The target is a bacterial HNH endonuclease.

Target sequence: MAMARHKSRRDFLTGEDFLKAEREKARKLRQTKWWRRKCASGICYYCGRKFKPSELTMDHLIPLAQGGKSVRENLVPACKECNNKKKYLMPWEWDEYLARLKGGTNES

Starting nanobody: EVQLVESGGGLVQAGESLRLSCAASGSITGVIYSGWYRQPPGKQREGVAAISSGGDTYYAESVKGRFAISKANAKNTVYLQMNSLRPEDTAVYYCKVVTIGGSYWGQGTQVTVSS

A model of the two together, with the target as the first chain:
């Protein structure tokens, strides 16, 4: 039975040290005026619905666990519902969910 | 502009294998996931398999255990190994790449599985 932490490296570029560093970068970015302004409109990046700025979380478009970095182009404000759905839906279910939220009017 | 080109489709007999490839014509950055969809005759397009930027794989129940998705990052190419093919796998197969800047679709490649 495996008792040690299983290291699964796709390349040498991912790992626990990477995750720790990128989480710290994200923490620092959350404290910046840039992030506060990005949340100020209250708009969830995914669904487009309006929330209080305090209800928006910092979400990585490419998740940290998948090698995403804490850089501005990878960081978007997301509501709790979309953050949860993105985490648990199959890719094609996620696409369908987003299409439905945009009014289901077209183009999914 | 980036284009996705599928290849590897064709006519095969039930029980045989095919390997689909999806190659990008240019550089794609910010990939979130890549995947394969299929559209069977007279039916809506459905998800088949996906691979995340970090290498996690996802499969529709109907293909789990028979199909395997993989990628070669150095070649900007995504593969779908299709084993133990059945007539119901007959469809046009489409490659999709989702990036932080948008999504790309391939033109489709026909797979026909005869009994």
């Amino acid at each position: 039975m495996a008792m040690a932490r299983h290291k699964s490296r796709r390349d040498f570029l991912t790992g626990e040290d990477f995750l720790k560093a990128e989480r710290e970068k994200a923490r620092k970015l959350r404290q910046t005026k840039w992030w506060r302004r990005k949340c100020a409109s209250g708009i969830c990046y995914y669904c487009g619905r309006k929330f209080k700025p305090s209800e928006l979380t910092m979400d990585h478009l490419i998740p940290l666990a998948q090698g995403g970095k804490s850089v501005r182009e990878n960081l978007v404000p997301a509501c709790k519902e979309c953050n949860n759905k993105k985490k648990y839906l199959m890719p094609w279910e996620w696409d369908e969910y987003l299409a439905r939220l945009k009014g289901g009017t077209n183009e999914s | 502009e980036v284009q996705l080109v599928e290849s590897g489709g064709g006519l095969v007999q039930a029980g045989e294998s095919l390997r689909l490839s999806c190659a990008a014509s240019g550089s794609i950055t910010g990939v979130i996931y890549s995947g394969w969809y299929r559209q069977p005759p007279g039916k809506q397009r459905e998800g088949v398999a996906a691979i995340s930027s970090g290498g996690d794989t996802y499969y529709a129940e109907s293909v789990k255990g028979r199909f395997a998705i993989s990628k070669a990052n150095a070649k900007n190419t995504v593969y779908l190994q299709m084993n133990s093919l059945r007539p119901e796998d007959t469809a046009v197969y489409y490659c999709k790449v989702v990036t932080i800047g948008g999504s790309y679709w391939g033109q489709g490649t026909q797979v026909t599985v005869s009994s």

Every structure and effect on binding here is computed rather than measured, reflecting how a structure prediction model judges the interface.

The first round makes Tyr33Ala in the binder's CDR1 (numbering runs sequentially along each chain). The tyrosine rests against target Pro91 and hydrogen-bonds to target Asp95. Assessed for binding, the variant is predicted to hold far less strongly than the starting design, which remains the current lead. It has no reliable bound arrangement, probably because alanine supplies neither the ring nor the hydroxyl.

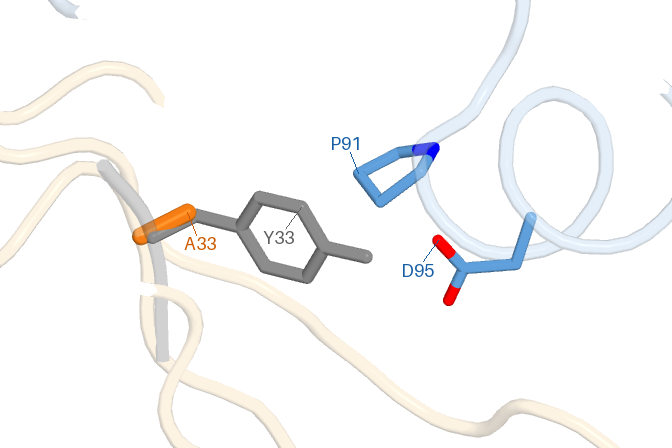
Tyr33Ala laid onto the earlier design's pose, with the old side chain gray, the new one orange, and target Pro91 and Asp95 blue. The close-ups each come from a single predicted structure, whose polar contacts are dashed; the description keeps to bonds found in a majority of the models.

Next comes Tyr58Leu in CDR2, where the tyrosine lies against target Met90, Pro91 and Trp92. This variant is predicted to be a much weaker binder than the current lead. It cannot be placed on the target with confidence, which suggests that a hydrophobic side chain alone is not enough here.

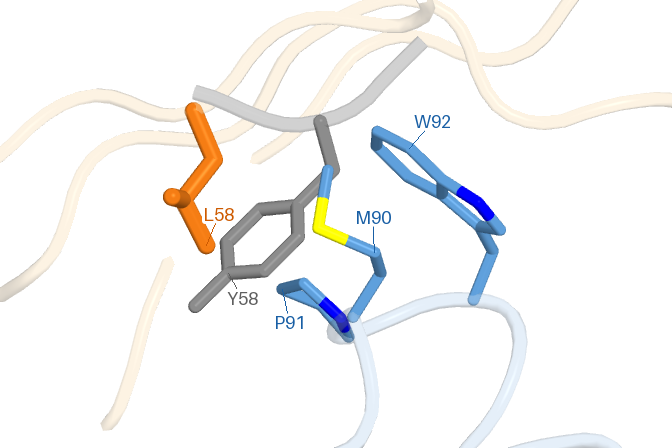
Tyr58Leu beside target Met90, Pro91 and Trp92.

Tyr58Ile replaces the same ring on the same target patch. The prediction classes it as strongly affinity-reducing relative to the current lead. Again no convincing complex emerges. Both leucine and isoleucine are branched and lack tyrosine's reach and polar tip, any of which could matter.

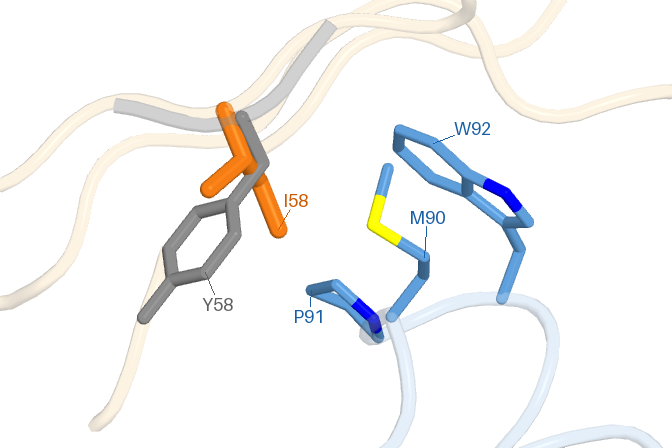
Tyr58Ile beside target Met90, Pro91 and Trp92.

Ser53Asn changes a CDR2 serine that hydrogen-bonds to the backbone of target Gln66. It is flagged as making little difference to predicted affinity, so the current lead stays. Asparagine keeps the bond and adds contact with target Ile62. Either small polar residue seems able to do the job.

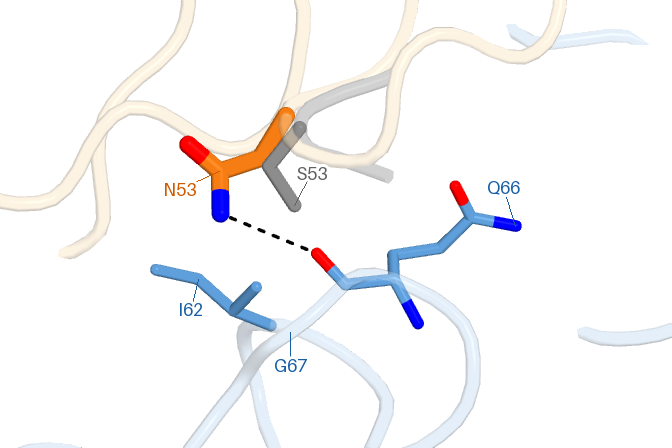
Ser53Asn with target Ile62, Gln66 and Gly67.

In CDR1, Ile32Lys replaces a side chain that leans on target Leu61. Set against the current lead, the variant is expected to bind far more weakly. Its placement is uncertain, but putting a charge beside a leucine plausibly spoils a hydrophobic contact.

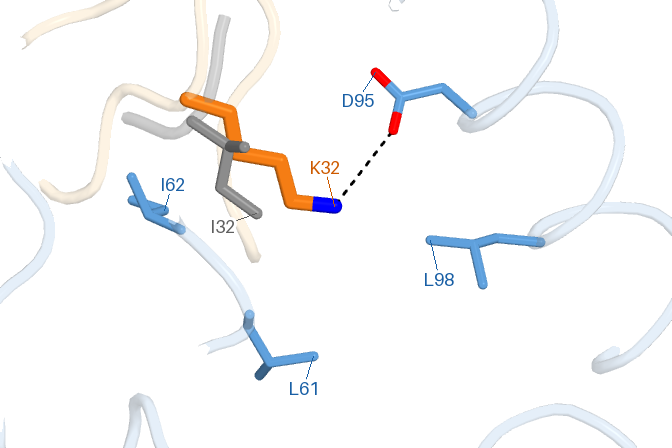
Ile32Lys with target Leu61, Ile62, Asp95 and Leu98.

Gly54Asn adds a side chain to a CDR2 residue whose backbone hydrogen-bonds to target Gln66. Introducing it is predicted to lower binding from that of the current lead. The asparagine touches target Gln66 and bonds to the backbone of target Ala65, but the original bond disappears, as does one from binder Asp56 to that same glutamine. Glycine may allow a loop shape that supports both.

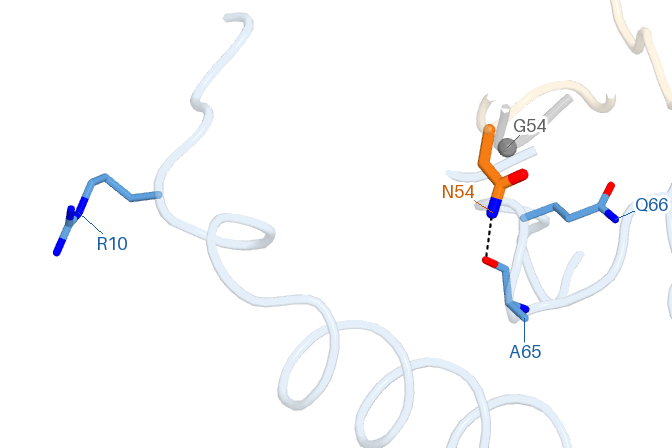
Gly54Asn with target Arg10, Ala65 and Gln66.

Ile32Phe puts an aromatic ring in place of the isoleucine touching target Leu61. In the modelled assessment, it binds far less strongly than the current lead. No dependable pose results. Taken with the lysine variant, this suggests that the site cares about size and shape as well as hydrophobicity.

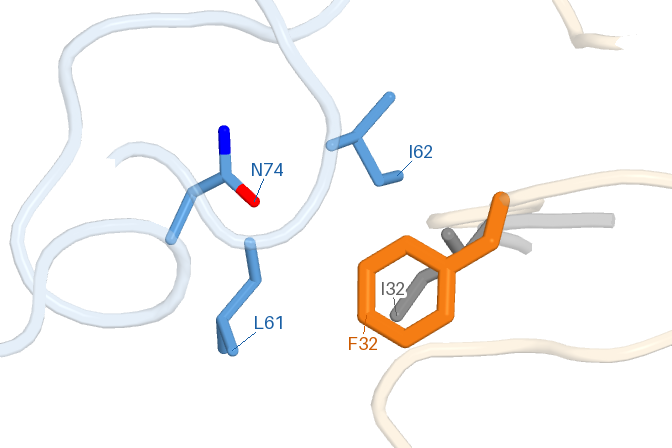
Ile32Phe with target Leu61, Ile62 and Asn74.

Gly54Asp revisits the glycine whose backbone bonds to target Gln66. The variant is computed to be a much weaker binder than the current lead. There is no trustworthy complex to inspect, but aspartate, like asparagine, may crowd the loop or restrict its backbone.

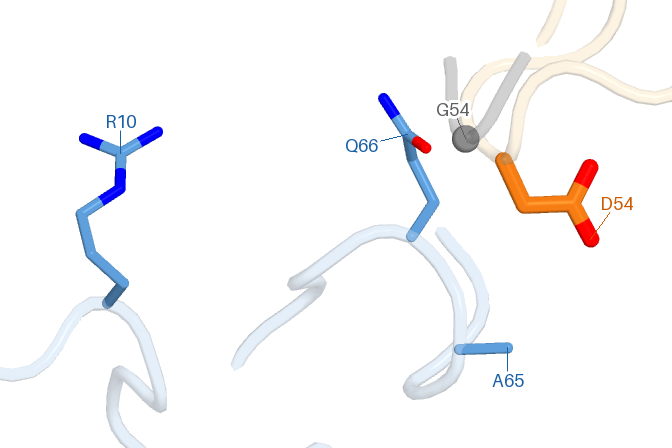
Gly54Asp with target Arg10, Ala65 and Gln66.

Tyr58Glu swaps the ring lying against target Met90, Pro91 and Trp92 for an acidic side chain. The prediction classes it as affinity-enhancing, and it becomes the current lead. Glutamate still touches target Met90 and Pro91 but gives up Trp92, so the contacts alone do not explain the gain. Perhaps its unbranched stem packs while its polar end stays hydrated, a combination that leucine and isoleucine cannot offer.

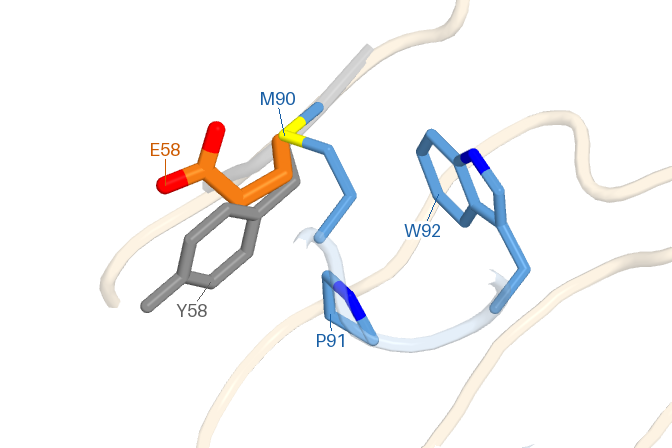
Tyr58Glu beside target Met90, Pro91 and Trp92.

With Glu58 carried forward in the binder, the next round makes Ser103Thr at a CDR3 position that has no lasting contact with the target. It is flagged as roughly neutral for predicted affinity and is not kept. Threonine also stays clear of the target, which likely explains the result, although binder Asp56 now nestles against target Gln66.

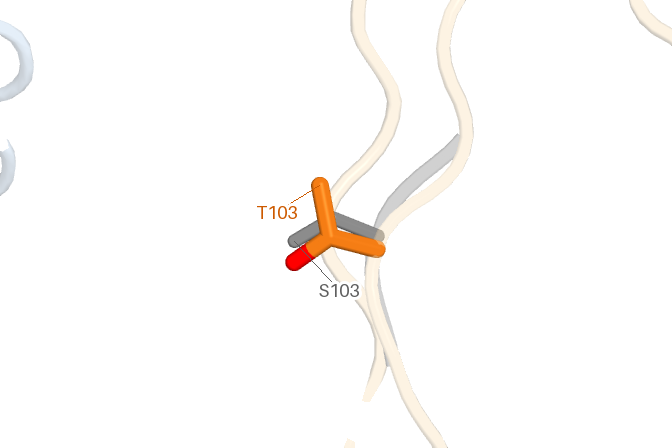
Ser103Thr, with no target residue near enough to draw.

Tyr33Ile/Ser53Thr changes two loops at once. In the current lead, binder Tyr33 sits against target Pro91 and hydrogen-bonds to its backbone and to target Asp95, while binder Ser53 bonds to the backbone of target Gln66. Compared with that lead, the variant is predicted to bind much more weakly. Its pose is unresolved. Losing the tyrosine is a plausible cause, given Tyr33Ala, but this round cannot separate the two mutations.

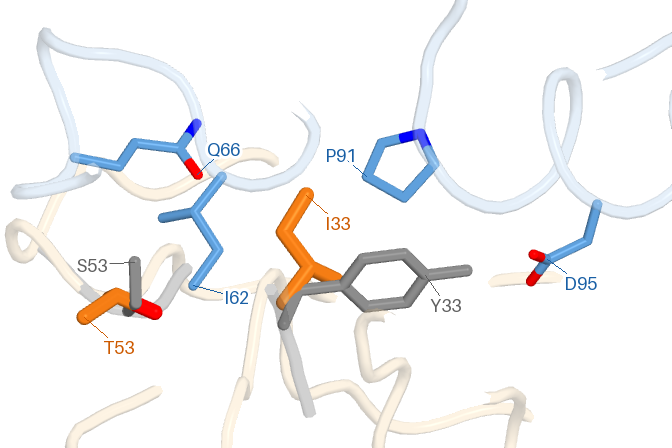
Tyr33Ile/Ser53Thr with target Ile62, Gln66, Pro91 and Asp95.

Val98Ala trims a CDR3 residue that makes no consistent contact with the target. Introducing it is expected to leave binding about the same, and the current lead stands. Alanine is likewise out of contact, probably why it matters little, though binder Glu58 no longer touches target Pro91.

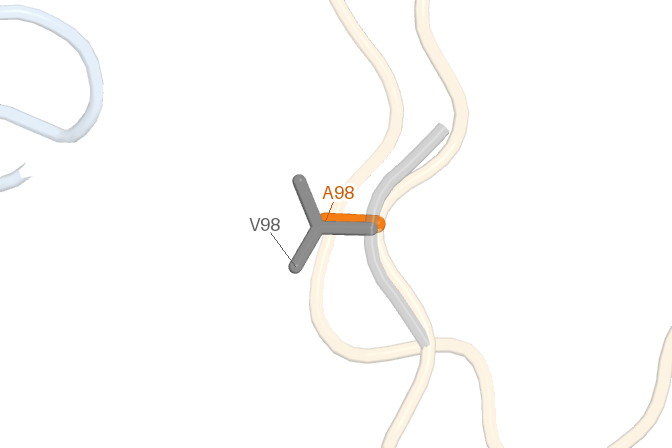
Val98Ala, with no target residue close enough to show.

Ser52Glu/Ser103Thr pairs a mutation in CDR2, where Ser52 touches and hydrogen-bonds to target Gln66, with the earlier CDR3 mutation away from the interface. The variant is predicted to bind more strongly than the current lead and takes its place, carrying both mutations forward. Binder Glu52 lies against target Gln66 without the serine's hydrogen bond. Meanwhile, binder Gly54 gains a backbone-to-backbone bond with that glutamine, and binder Asp56 settles against it. Since Ser103Thr alone changes little, Ser52Glu is the likely driver, perhaps by seating CDR2 more snugly.

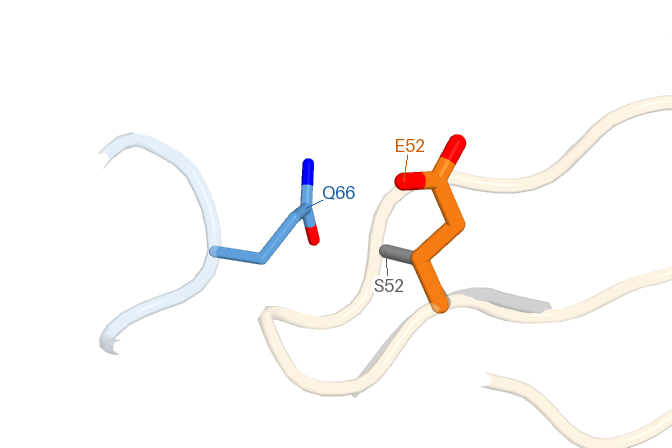
Ser52Glu beside target Gln66.

Val31Ile enlarges a CDR1 residue that only grazes target Ile62. In predicted binding, this variant is essentially no different from the current lead, and it is not kept. Isoleucine makes the same glancing contact, so the extra carbon apparently finds little to pack against.

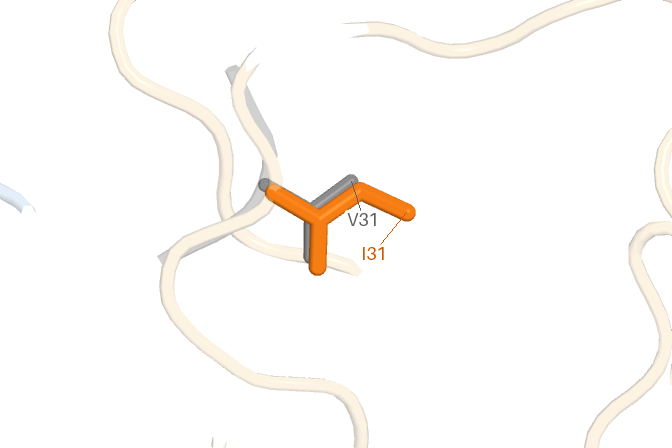
Val31Ile, with no target residue near enough to draw.

Ser53Ile/Lys96Arg alters a CDR2 serine that now just brushes target Ile62 and Gln66, and a CDR3 lysine that forms a salt bridge with target Asp95. The prediction classes the pair as affinity-reducing relative to the current lead. Isoleucine contacts target Gln66 and arginine keeps the salt bridge, but binder Ile100 loses touch with target Glu73. The larger side chains may shift the binder, though neither can be singled out.

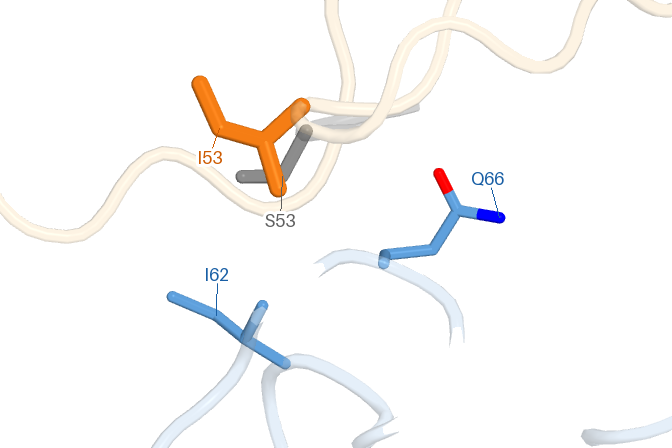
Ser53Ile with target Ile62 and Gln66.

Tyr33Trp/Gly54Tyr replaces the tyrosine that engages target Pro91 and Asp95, along with the glycine whose backbone bonds to target Gln66. Introducing the pair is predicted to drop binding far below that of the current lead. Tryptophan stays on target Pro91 but loses the bond to Asp95. The new tyrosine lies along target Ala65, Gln66 and Gly67, and its backbone still bonds to the glutamine, though the backbone-to-backbone link is gone. Binder Ala50 and Ser53 gain packing against target Trp92 and Gln66, respectively, while binder Ile100 leaves target Glu73. The added packing apparently cannot make up for what is lost, and either mutation could be responsible.

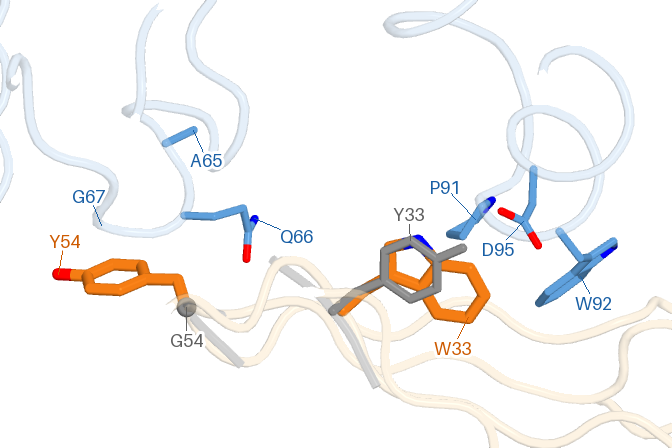
Tyr33Trp/Gly54Tyr with target Ala65, Gln66, Gly67, Pro91, Trp92 and Asp95.

The best design overall is Ser52Glu/Tyr58Glu/Ser103Thr, which has a confidently modelled interface and is predicted to bind far better than the starting nanobody.

Its sequence: EVQLVESGGGLVQAGESLRLSCAASGSITGVIYSGWYRQPPGKQREGVAAIESGGDTEYAESVKGRFAISKANAKNTVYLQMNSLRPEDTAVYYCKVVTIGGTYWGQGTQVTVSS

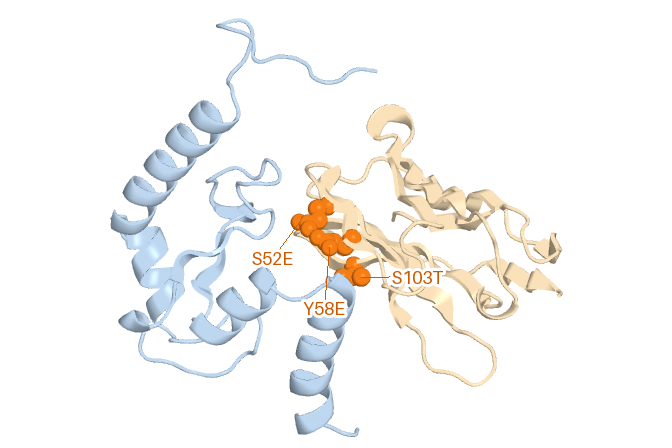
The final complex, with the target pale blue, the binder pale orange, and side chains that differ from the start as orange spheres.

For this target, the predictions favor a binder that engages three patches. Around target Met90, Pro91, Trp92 and Asp95, they favor tyrosine at binder position 33, offering both a ring and a hydrogen bond, and glutamate at 58. Binder Ala50 and framework Tyr37 add packing, while Tyr37 and Lys96 give target Asp95 a hydrogen bond and a positive partner, though none of these is mutated on its own.

Around target Gln66, they favor a close-fitting CDR2, with glutamate at 52, a small polar residue at 53, glycine at 54 and Asp56 as a hydrogen-bond partner. At target Leu61 and Ile62, they favor isoleucine at binder position 32, alongside the unvaried Ile100, which also reaches target Glu73 and Asn74.

The predictions argue against replacing binder Tyr33, adding a side chain at 54, or using leucine or isoleucine at 58 or lysine or phenylalanine at 32. Conservative mutations at binder positions 31, 98 and 103, at or beyond the edge of the interface, are expected to do little on their own.